# A nanobody against a Ner winged helix-turn-helix protein

The binder covers a largely helical surface of the target, where hydrophobic side chains and a histidine lie beside a phenylalanine flanked by aspartates. The target is a Ner winged helix-turn-helix DNA-binding domain-containing protein from Acetobacteraceae, possibly a single domain of it.

Target sequence: MSESSNPRQPSRKLTEHEAVIIINRIKGREFQNRIAADFDVNPGRISDIKMGRLYPHLPRPPHWTWPKKTD

Starting nanobody: EVQLLESGGGEVQPGGSLRLSCAASGFTLSDYLMSWYRQAPGKQREWVSVIDPRGTTGYAESVKGRFTISRDNAKNTLYLQMSSLRAEDTAVYYCVREPFGRRGYRRNVPTYWGQGTLVTVKP

The two are predicted to dock like this:
């Protein structure tokens, strides 16, 4: 069941430039739930950005993701 | 009466530099997520750079390391310093106020676009 008490608007889609900001805020050690609240998205979307499930072409610190033998 | 007035465009040779300015009025620039976009002839608009109220910046990969977004809060002005310019950077550049303020994204805050300033990098 959706948590929203308001009839859910269509989920807003994060843009590429929002994703870049989100990556940089995670690099700055902000809590993901705070970032999700600021961007008005579910925390799962922030995790998707962090892990490269959304916008996989954006650079991320290699230690955030499943080790693809980048180190 | 939000207004965004871009300036600083012009012609430049490859490898050259330009600084674009966007004078903002009707709001405090540092309260909002601010972006630069560009549109080359015959192409769709593309995002270039962004700065949020906290000063966190972001860049499209095609300009990273060559362009720097900044702001001067006393002058309420956004800047884009462009260097190592290439022919593919030729475009109209737009200053944009995103619907993202100090308390985050707001669905009911409109996006505002400036009129644009032309940058031409000669072949």
């Amino acid at each position: 069941m959706s948590e929203s008490s308001n009839p859910r608007q269509p989920s807003r889609k994060l843009t590429e430039h929002e994703a870049v900001i989100i990556i940089n805020r995670i690099k700055g050690r902000e809590f993901q739930n705070r970032i999700a609240a600021d961007f008005d998205v579910n925390p799962g979307r922030i995790s998707d950005i962090k892990m490269g499930r959304l916008y996989p072409h954006l650079p991320r610190p290699p230690h955030w993701t499943w080790p693809k033998k980048t180190d | 009466e939000v207004q965004l007035l871009e300036s600083g465009g012009g012609e430049v040779q490859p490898g050259g530099s330009l600084r674009l300015s966007c004078a903002a009025s009707g709001f405090t620039l540092s309260d909002y997520l601010m972006s630069w976009y560009r549109q080359a002839p015959g192409k769709q608009r593309e995002w270039v750079s962004v700065i949020d109220p906290r000063g966190t910046t972001g860049y499209a990969e095609s300009v990273k390391g060559r362009f720097t977004i900044s702001r001067d809060n006393a002058k309420n002005t956004l800047y884009l310093q462009m260097s190592s310019l290439r022919a593919e950077d030729t475009a109209v550049y737009y200053c944009v106020r995103e619907p993202f303020g100090r308390r985050g994204y707001r669905r009911n805050v409109p996006t505002y676009w400036g009129q644009g300033t032309l940058v031409t990098v000669k072949p």

All structures and binding effects described here are computed, not measured. Numbering runs sequentially along each chain and follows no antibody scheme. Each round modifies the best design so far, called the reference, and is compared with it.

## CDR1, CDR3 and the acidic patch

Round 1 combines L33F in CDR1 with Y105F in CDR3. Leu33 grazes target His17, while Tyr105 rests on target Arg12, Phe39 and Asp40 and shares a backbone hydrogen bond with Asp38. The pair is predicted to weaken binding. No reliable pose emerges, so the cause is unresolved.

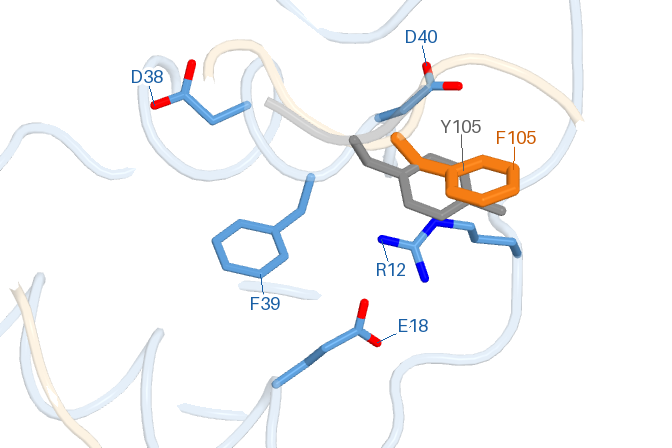
Y105F, with the old side chain gray, the new one orange, and target Arg12, Asp38, Phe39 and Asp40 blue. These views use one predicted model apiece and draw its polar contacts as dashes; the text follows the consensus of the predictions, so the two can differ.

Round 2 applies R107T to a CDR3 arginine that forms a salt bridge with target Asp40. The predicted outcome is a loss of affinity. The variant cannot be placed with confidence, though losing a positive charge beside the aspartate is a plausible cause.

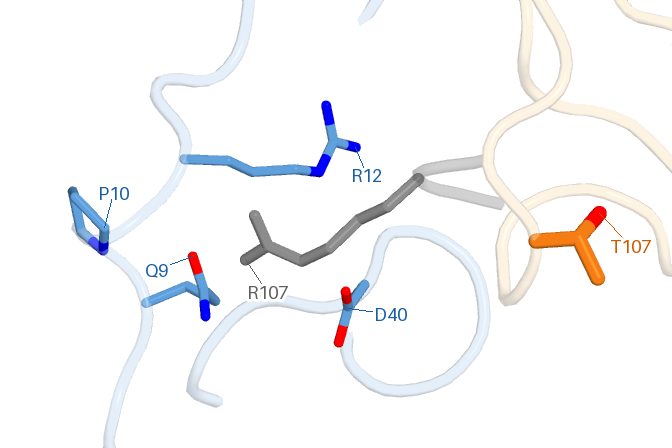
R107T overlaid on the earlier pose, near target Arg12 and Asp40.

Round 3 pairs E98N and Y105S in CDR3. Glu98 lies against target His17 and hydrogen-bonds to it; Tyr105 covers the target's Phe39 patch. Should both substitutions be made, recognition is expected to improve greatly, and this variant becomes the reference. Asn98 only brushes His17, and Ser105 hydrogen-bonds to target Asp40, which loses its salt bridge to binder Arg107. Binder Leu33, Tyr37 and Trp47 gain packing against target Glu18, His17 and Glu16, respectively. Removing a negative charge near these glutamates may help, but neither substitution is tested alone.

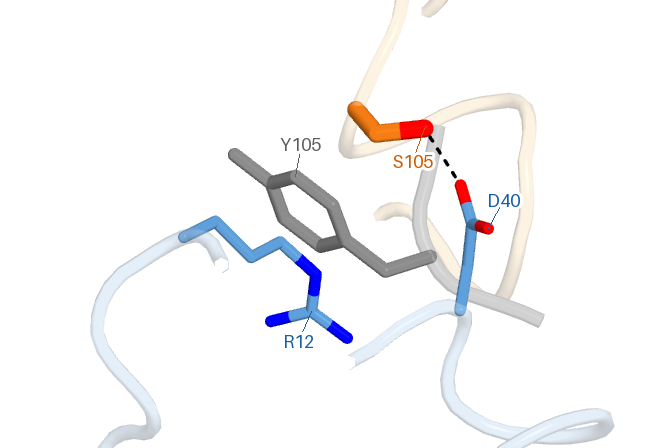
Y105S near target Arg12 and Asp40, with the old binder overlaid on the new pose.

Round 4 tests L33I, at a leucine now resting on target Glu18. According to the structural model, binding decreases sharply. Ile33 contacts target Phe39 instead; binder Asn98 gains a hydrogen bond to His17, while framework Glu61 leaves target Pro59. Branching nearer the backbone may disturb how the binder sits.

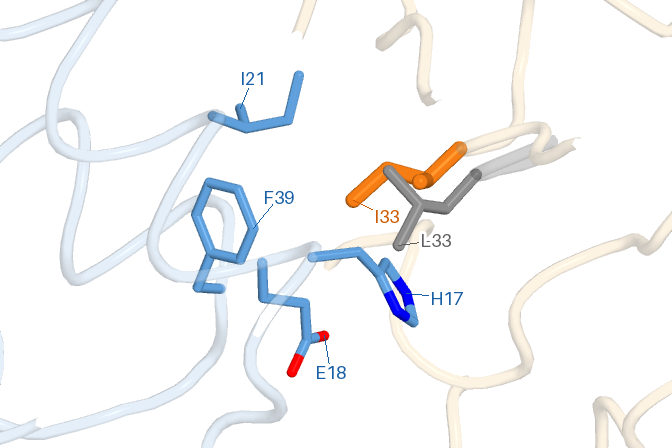
L33I among target His17, Glu18, Ile21 and Phe39.

Round 5 introduces F100M and G101R in CDR3. Phe100 lies against target Asp38 and Phe39, and Gly101 skims the same stretch. The computed verdict is worse. Arg101 forms a salt bridge with target Asp40, but Met100 scarcely reaches Asp38, suggesting that the new charge pair cannot offset the lost aromatic packing or glycine flexibility.

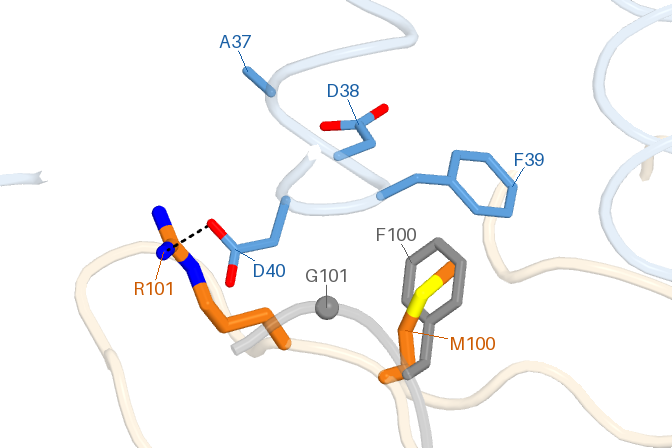
F100M and G101R beside target Asp38, Phe39 and Asp40.

Round 6 makes S105Y and N108D in CDR3. Ser105 hydrogen-bonds to target Asp40, whereas Asn108 has no lasting contact. The pair is predicted to weaken binding greatly. Tyr105 recovers its original contacts, Asp108 stays unengaged, and binder Leu33 leaves target Glu18. Either the returning bulk or added negative charge near an acidic surface could be responsible.

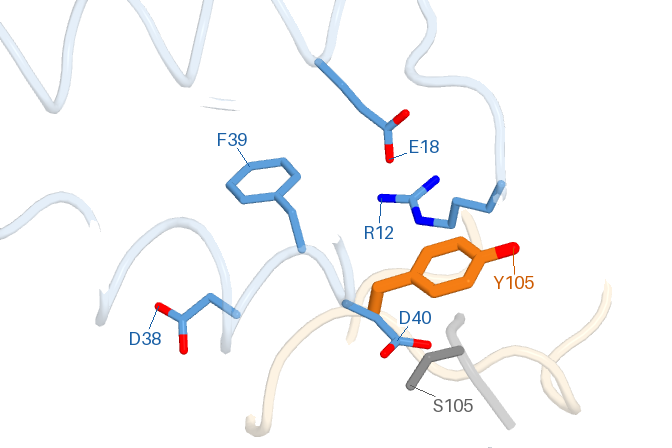
S105Y near target Arg12, Phe39 and Asp40, with the old binder overlaid on the new pose.

Round 7 tries F100S and G101L, again replacing the ring on target Asp38 and Phe39 and its lightly engaged neighbour. The predicted outcome is a large loss of affinity. Leu101 reaches Phe39, but Ser100 holds no contact. As in round 5, a larger residue at 101 appears not to compensate for the missing ring.

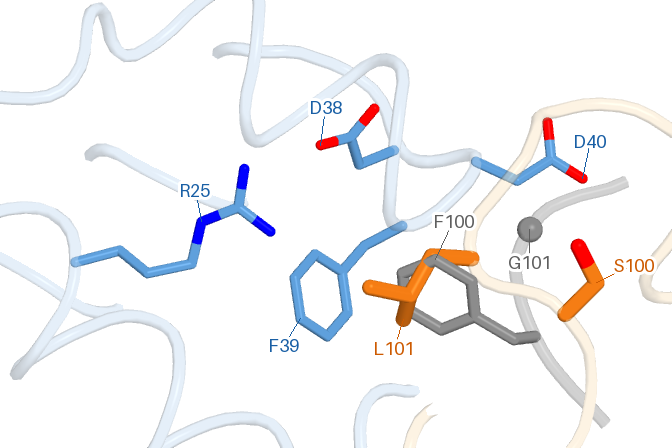
F100S and G101L near target Arg25, Asp38 and Phe39.

## CDR2 and the helix around target Asn24

Round 8 makes T57I in CDR2, where the threonine's backbone hydrogen-bonds to target Asn24. With this substitution, recognition is expected to improve, and it joins the reference. Ile57 keeps that bond. Elsewhere, binder Leu33 meets target Phe39, and Gly101 gains a backbone hydrogen bond with target Asp38, which loses a salt bridge to binder Arg54. The benefit may be indirect, since the local contact is unchanged.

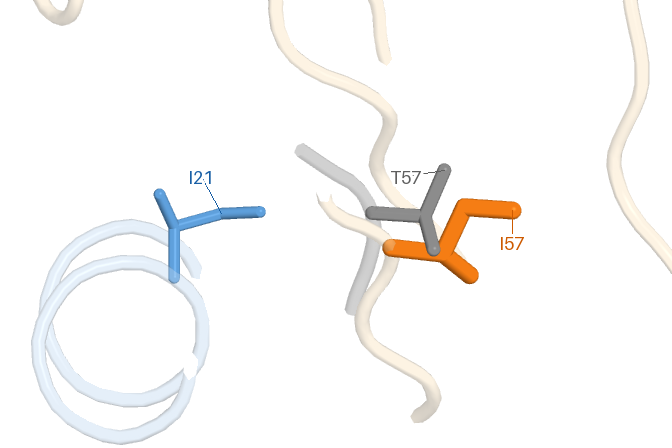
T57I near target Ile21.

Round 9 enlarges the same Asn24-bonded residue with I57W. In the structural model, binding decreases. The backbone bond persists, so the contacts do not explain the loss.

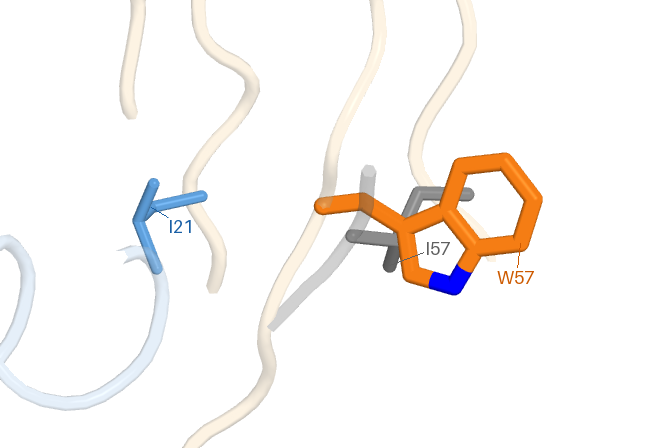
I57W near target Ile21.

Round 10 combines V50Y in CDR2 with R103L in CDR3. Val50 sits against target His17 and Ile21; Arg103 grazes Asp38. The computed verdict is far worse. The binder shifts, with Tyr50 against target Ile21, Asn24 and Arg25 and Leu103 unengaged. Framework Trp47 leaves target Glu16 and His17 for Asn24, and binder Asp52 approaches the like-charged target Asp38, although Arg54 gains a salt bridge there. Tyrosine is probably too large for the valine's space, but R103L may contribute.

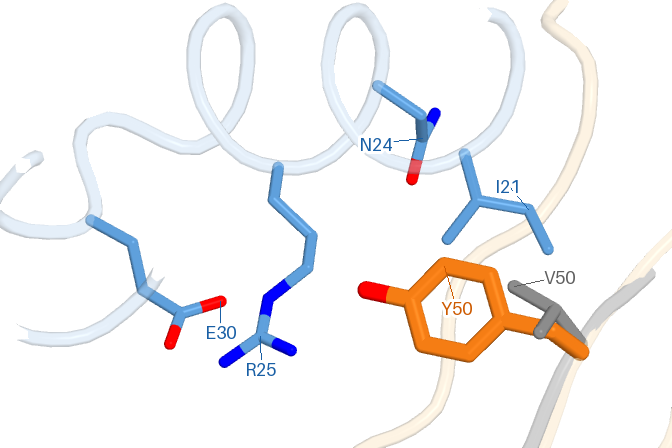
V50Y near target Ile21, Asn24 and Arg25, with the old binder overlaid on the new pose.

## CDR3 around target Phe39

Round 11 pairs I57R with F100I. Ile57 bonds to target Asn24, and Phe100 now spans target Arg12, Phe39 and Asp40. Binding is predicted to weaken greatly. Arg57 retains the backbone bond, while Ile100 reaches only Phe39. The backbone bond to target Asp38 passes from binder Gly101 to Ser105. Reduced packing at 100 is a likely factor, though the new charge at 57 could also matter.

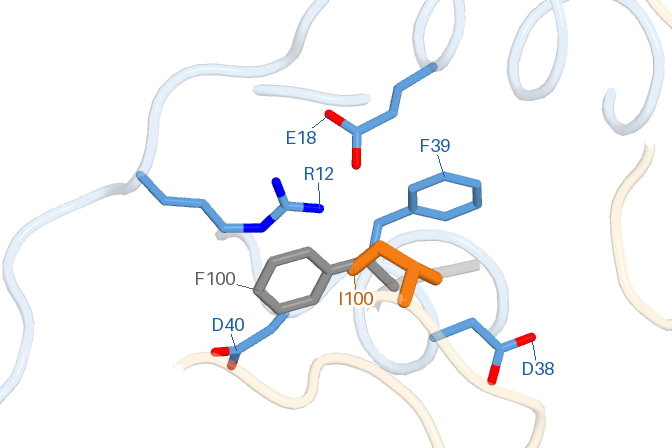
F100I facing target Arg12, Phe39 and Asp40.

Round 12 tests S105F, at a serine now hydrogen-bonded to the backbone of target Asp38. The prediction is a loss of affinity. Phe105 makes the contacts seen for tyrosine, but binder Leu33 loses target Phe39 and Gly101 loses its bond to Asp38. The ring seems to displace more useful contact than it adds.

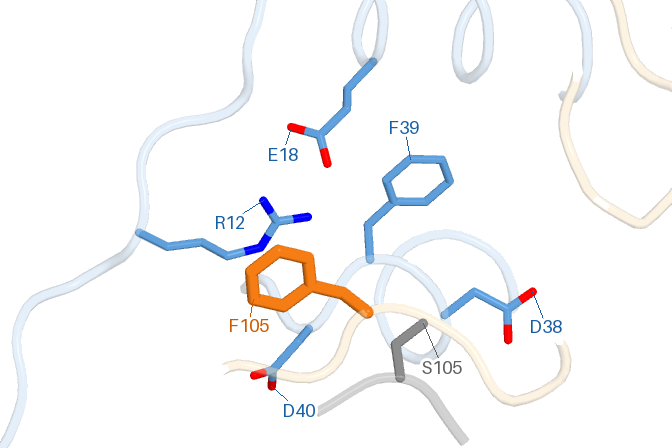
S105F beside target Arg12, Asp38, Phe39 and Asp40.

Round 13 introduces G101A and R107Y. The Gly101 backbone bonds to target Arg25 and Asp38. In this reference, Arg107 again forms a salt bridge with target Asp40, lies against Arg12, and hydrogen-bonds to the Pro10 and Asp40 backbones. Should both be replaced, recognition is expected to deteriorate sharply. Ala101 rests on target Phe39 and Tyr107 hardly reaches Asp40, so the loss of polar bonds at both sites is the likely cause.

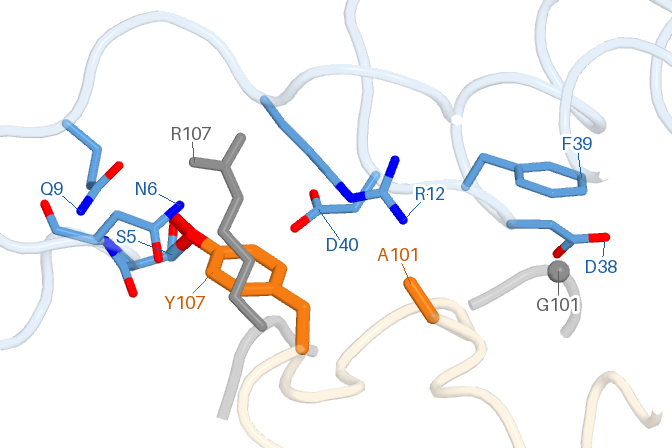
G101A and R107Y near target Arg12, Asp38, Phe39 and Asp40.

## Contacts with target His17

Round 14 makes V50M and N98E. Val50 contacts target His17 and Ile21, and Asn98 now hydrogen-bonds to His17. According to the model, binding decreases greatly. No dependable pose is found; crowding at 50 and the restored negative charge at 98 are both possible causes.

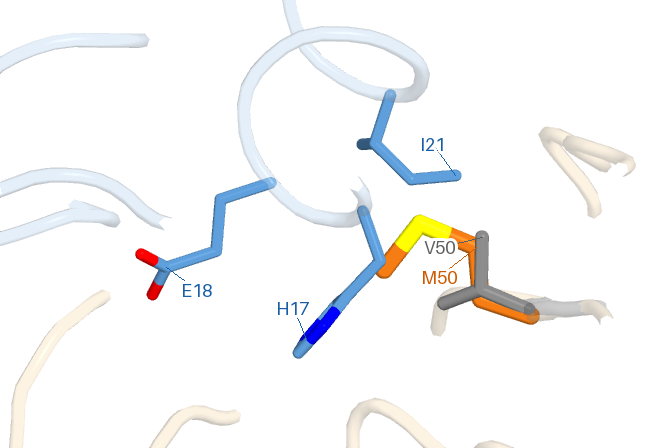
V50M overlaid on the earlier pose, near target His17, Glu18 and Ile21.

Round 15 combines N98T and G101S, altering the residues bonded to target His17 and to Arg25 and Asp38, respectively. The computed verdict is far worse. Thr98 only grazes His17, and Ser101 has no stable contact. Threonine may lack asparagine's reach, and serine may disfavour a backbone shape open to glycine.

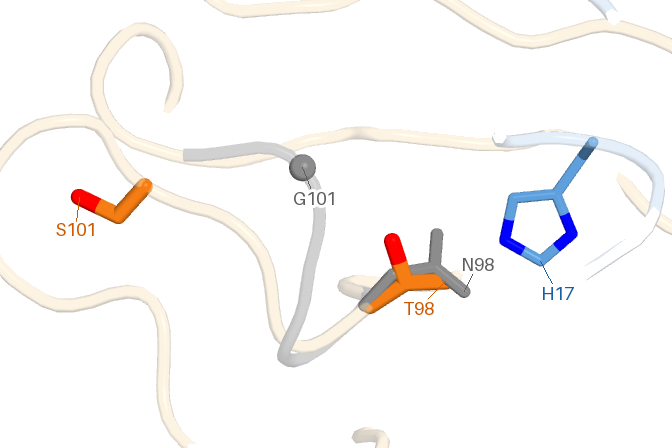
N98T and G101S with target His17, the old binder overlaid on the new pose.

## The CDR3 tip and the CDR2 edge

Round 16 pairs R102P with S105W in CDR3. Arg102 brushes target Asp38, and Ser105 bonds to its backbone. The pair is predicted to improve binding and is carried forward. Pro102 makes no lasting contact, while Trp105 covers target Arg12, Phe39 and Asp40 and shares a backbone bond with Asp38. Binder Arg54 gains packing against target Arg25, but Leu33 and Gly101 lose the same contacts as in round 12. Because phenylalanine and tyrosine touch the same residues in poorer variants, aromaticity alone is no explanation. The broader indole, a loop stiffened by proline, or both may account for the gain.

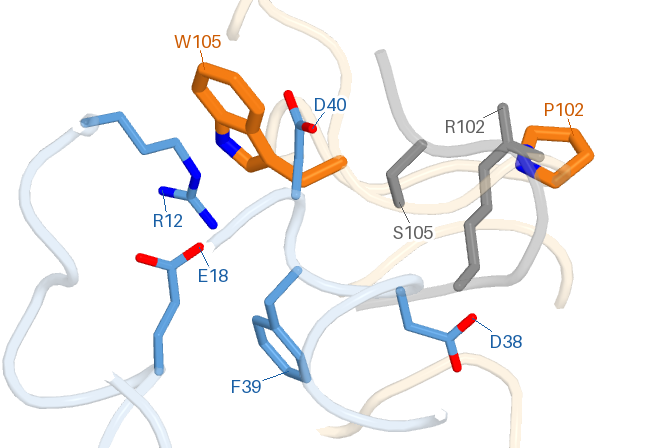
R102P and S105W near target Arg12, Asp38, Phe39 and Asp40.

Round 17 tests G58T, at a CDR2 glycine lightly touching target Val20, Ile21 and Asn24. The predicted outcome is a large loss of affinity. Thr58 presses on Val20 and binder Leu33 reaches Ile21. However, binder Trp47 loses its hydrogen bond to target Glu16, and Asp52 loses both Ile21 and its salt bridge with target Arg25. The added side chain probably pushes its neighbours off the helix.

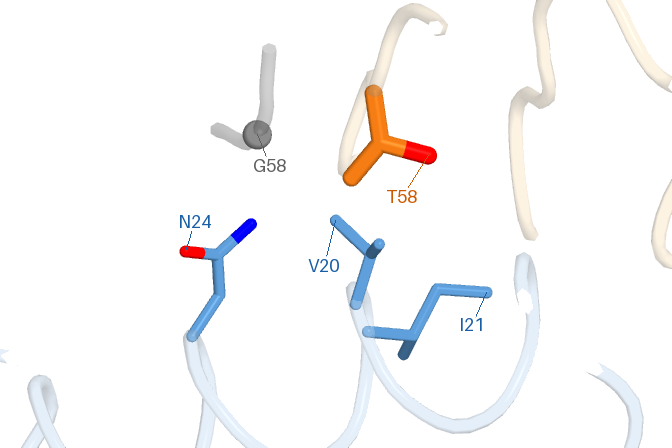
G58T facing target Val20, Ile21 and Asn24.

## The whole interface

The best design comes from round 16. It carries T57I, E98N, R102P and Y105W, has a confidently modelled interface, and is predicted to bind far better than the start.

Final sequence: EVQLLESGGGEVQPGGSLRLSCAASGFTLSDYLMSWYRQAPGKQREWVSVIDPRGTIGYAESVKGRFTISRDNAKNTLYLQMSSLRAEDTAVYYCVRNPFGPRGWRRNVPTYWGQGTLVTVKP

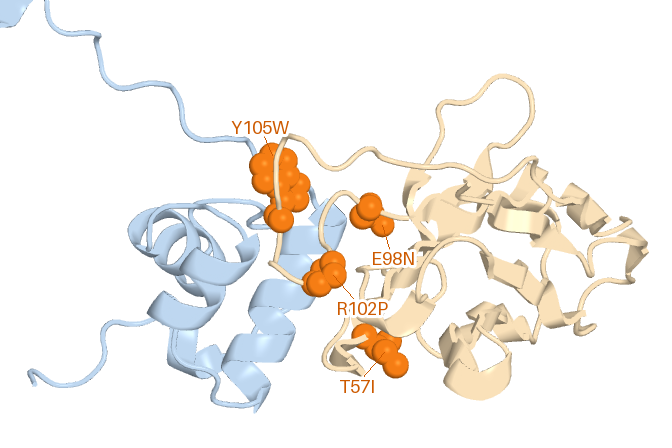
The final complex, with the target pale blue, the binder pale orange and the substituted side chains as orange spheres.

Along the target helix from Glu16 to Arg25, the predictions favor a close fit: aromatic Tyr37 and Trp47 from the binder's framework, compact Val50, minimal Gly58, and acidic Asp52 opposite the arginine. They also favor leucine at 33, isoleucine at 57 with its backbone bonded to target Asn24, and neutral Asn98 as a hydrogen-bond partner for target His17.

Around target Phe39, the favored CDR3 keeps aromatic Phe100, flexible Gly101 and positive Arg107, and carries Trp105 together with Pro102. The predictions argue against extra bulk at 50, 58 or 101, acidic residues at 98 or 108, and phenylalanine or tyrosine at 105, although much of this evidence comes from paired substitutions. A new contact is often not worth the neighbouring ones it displaces.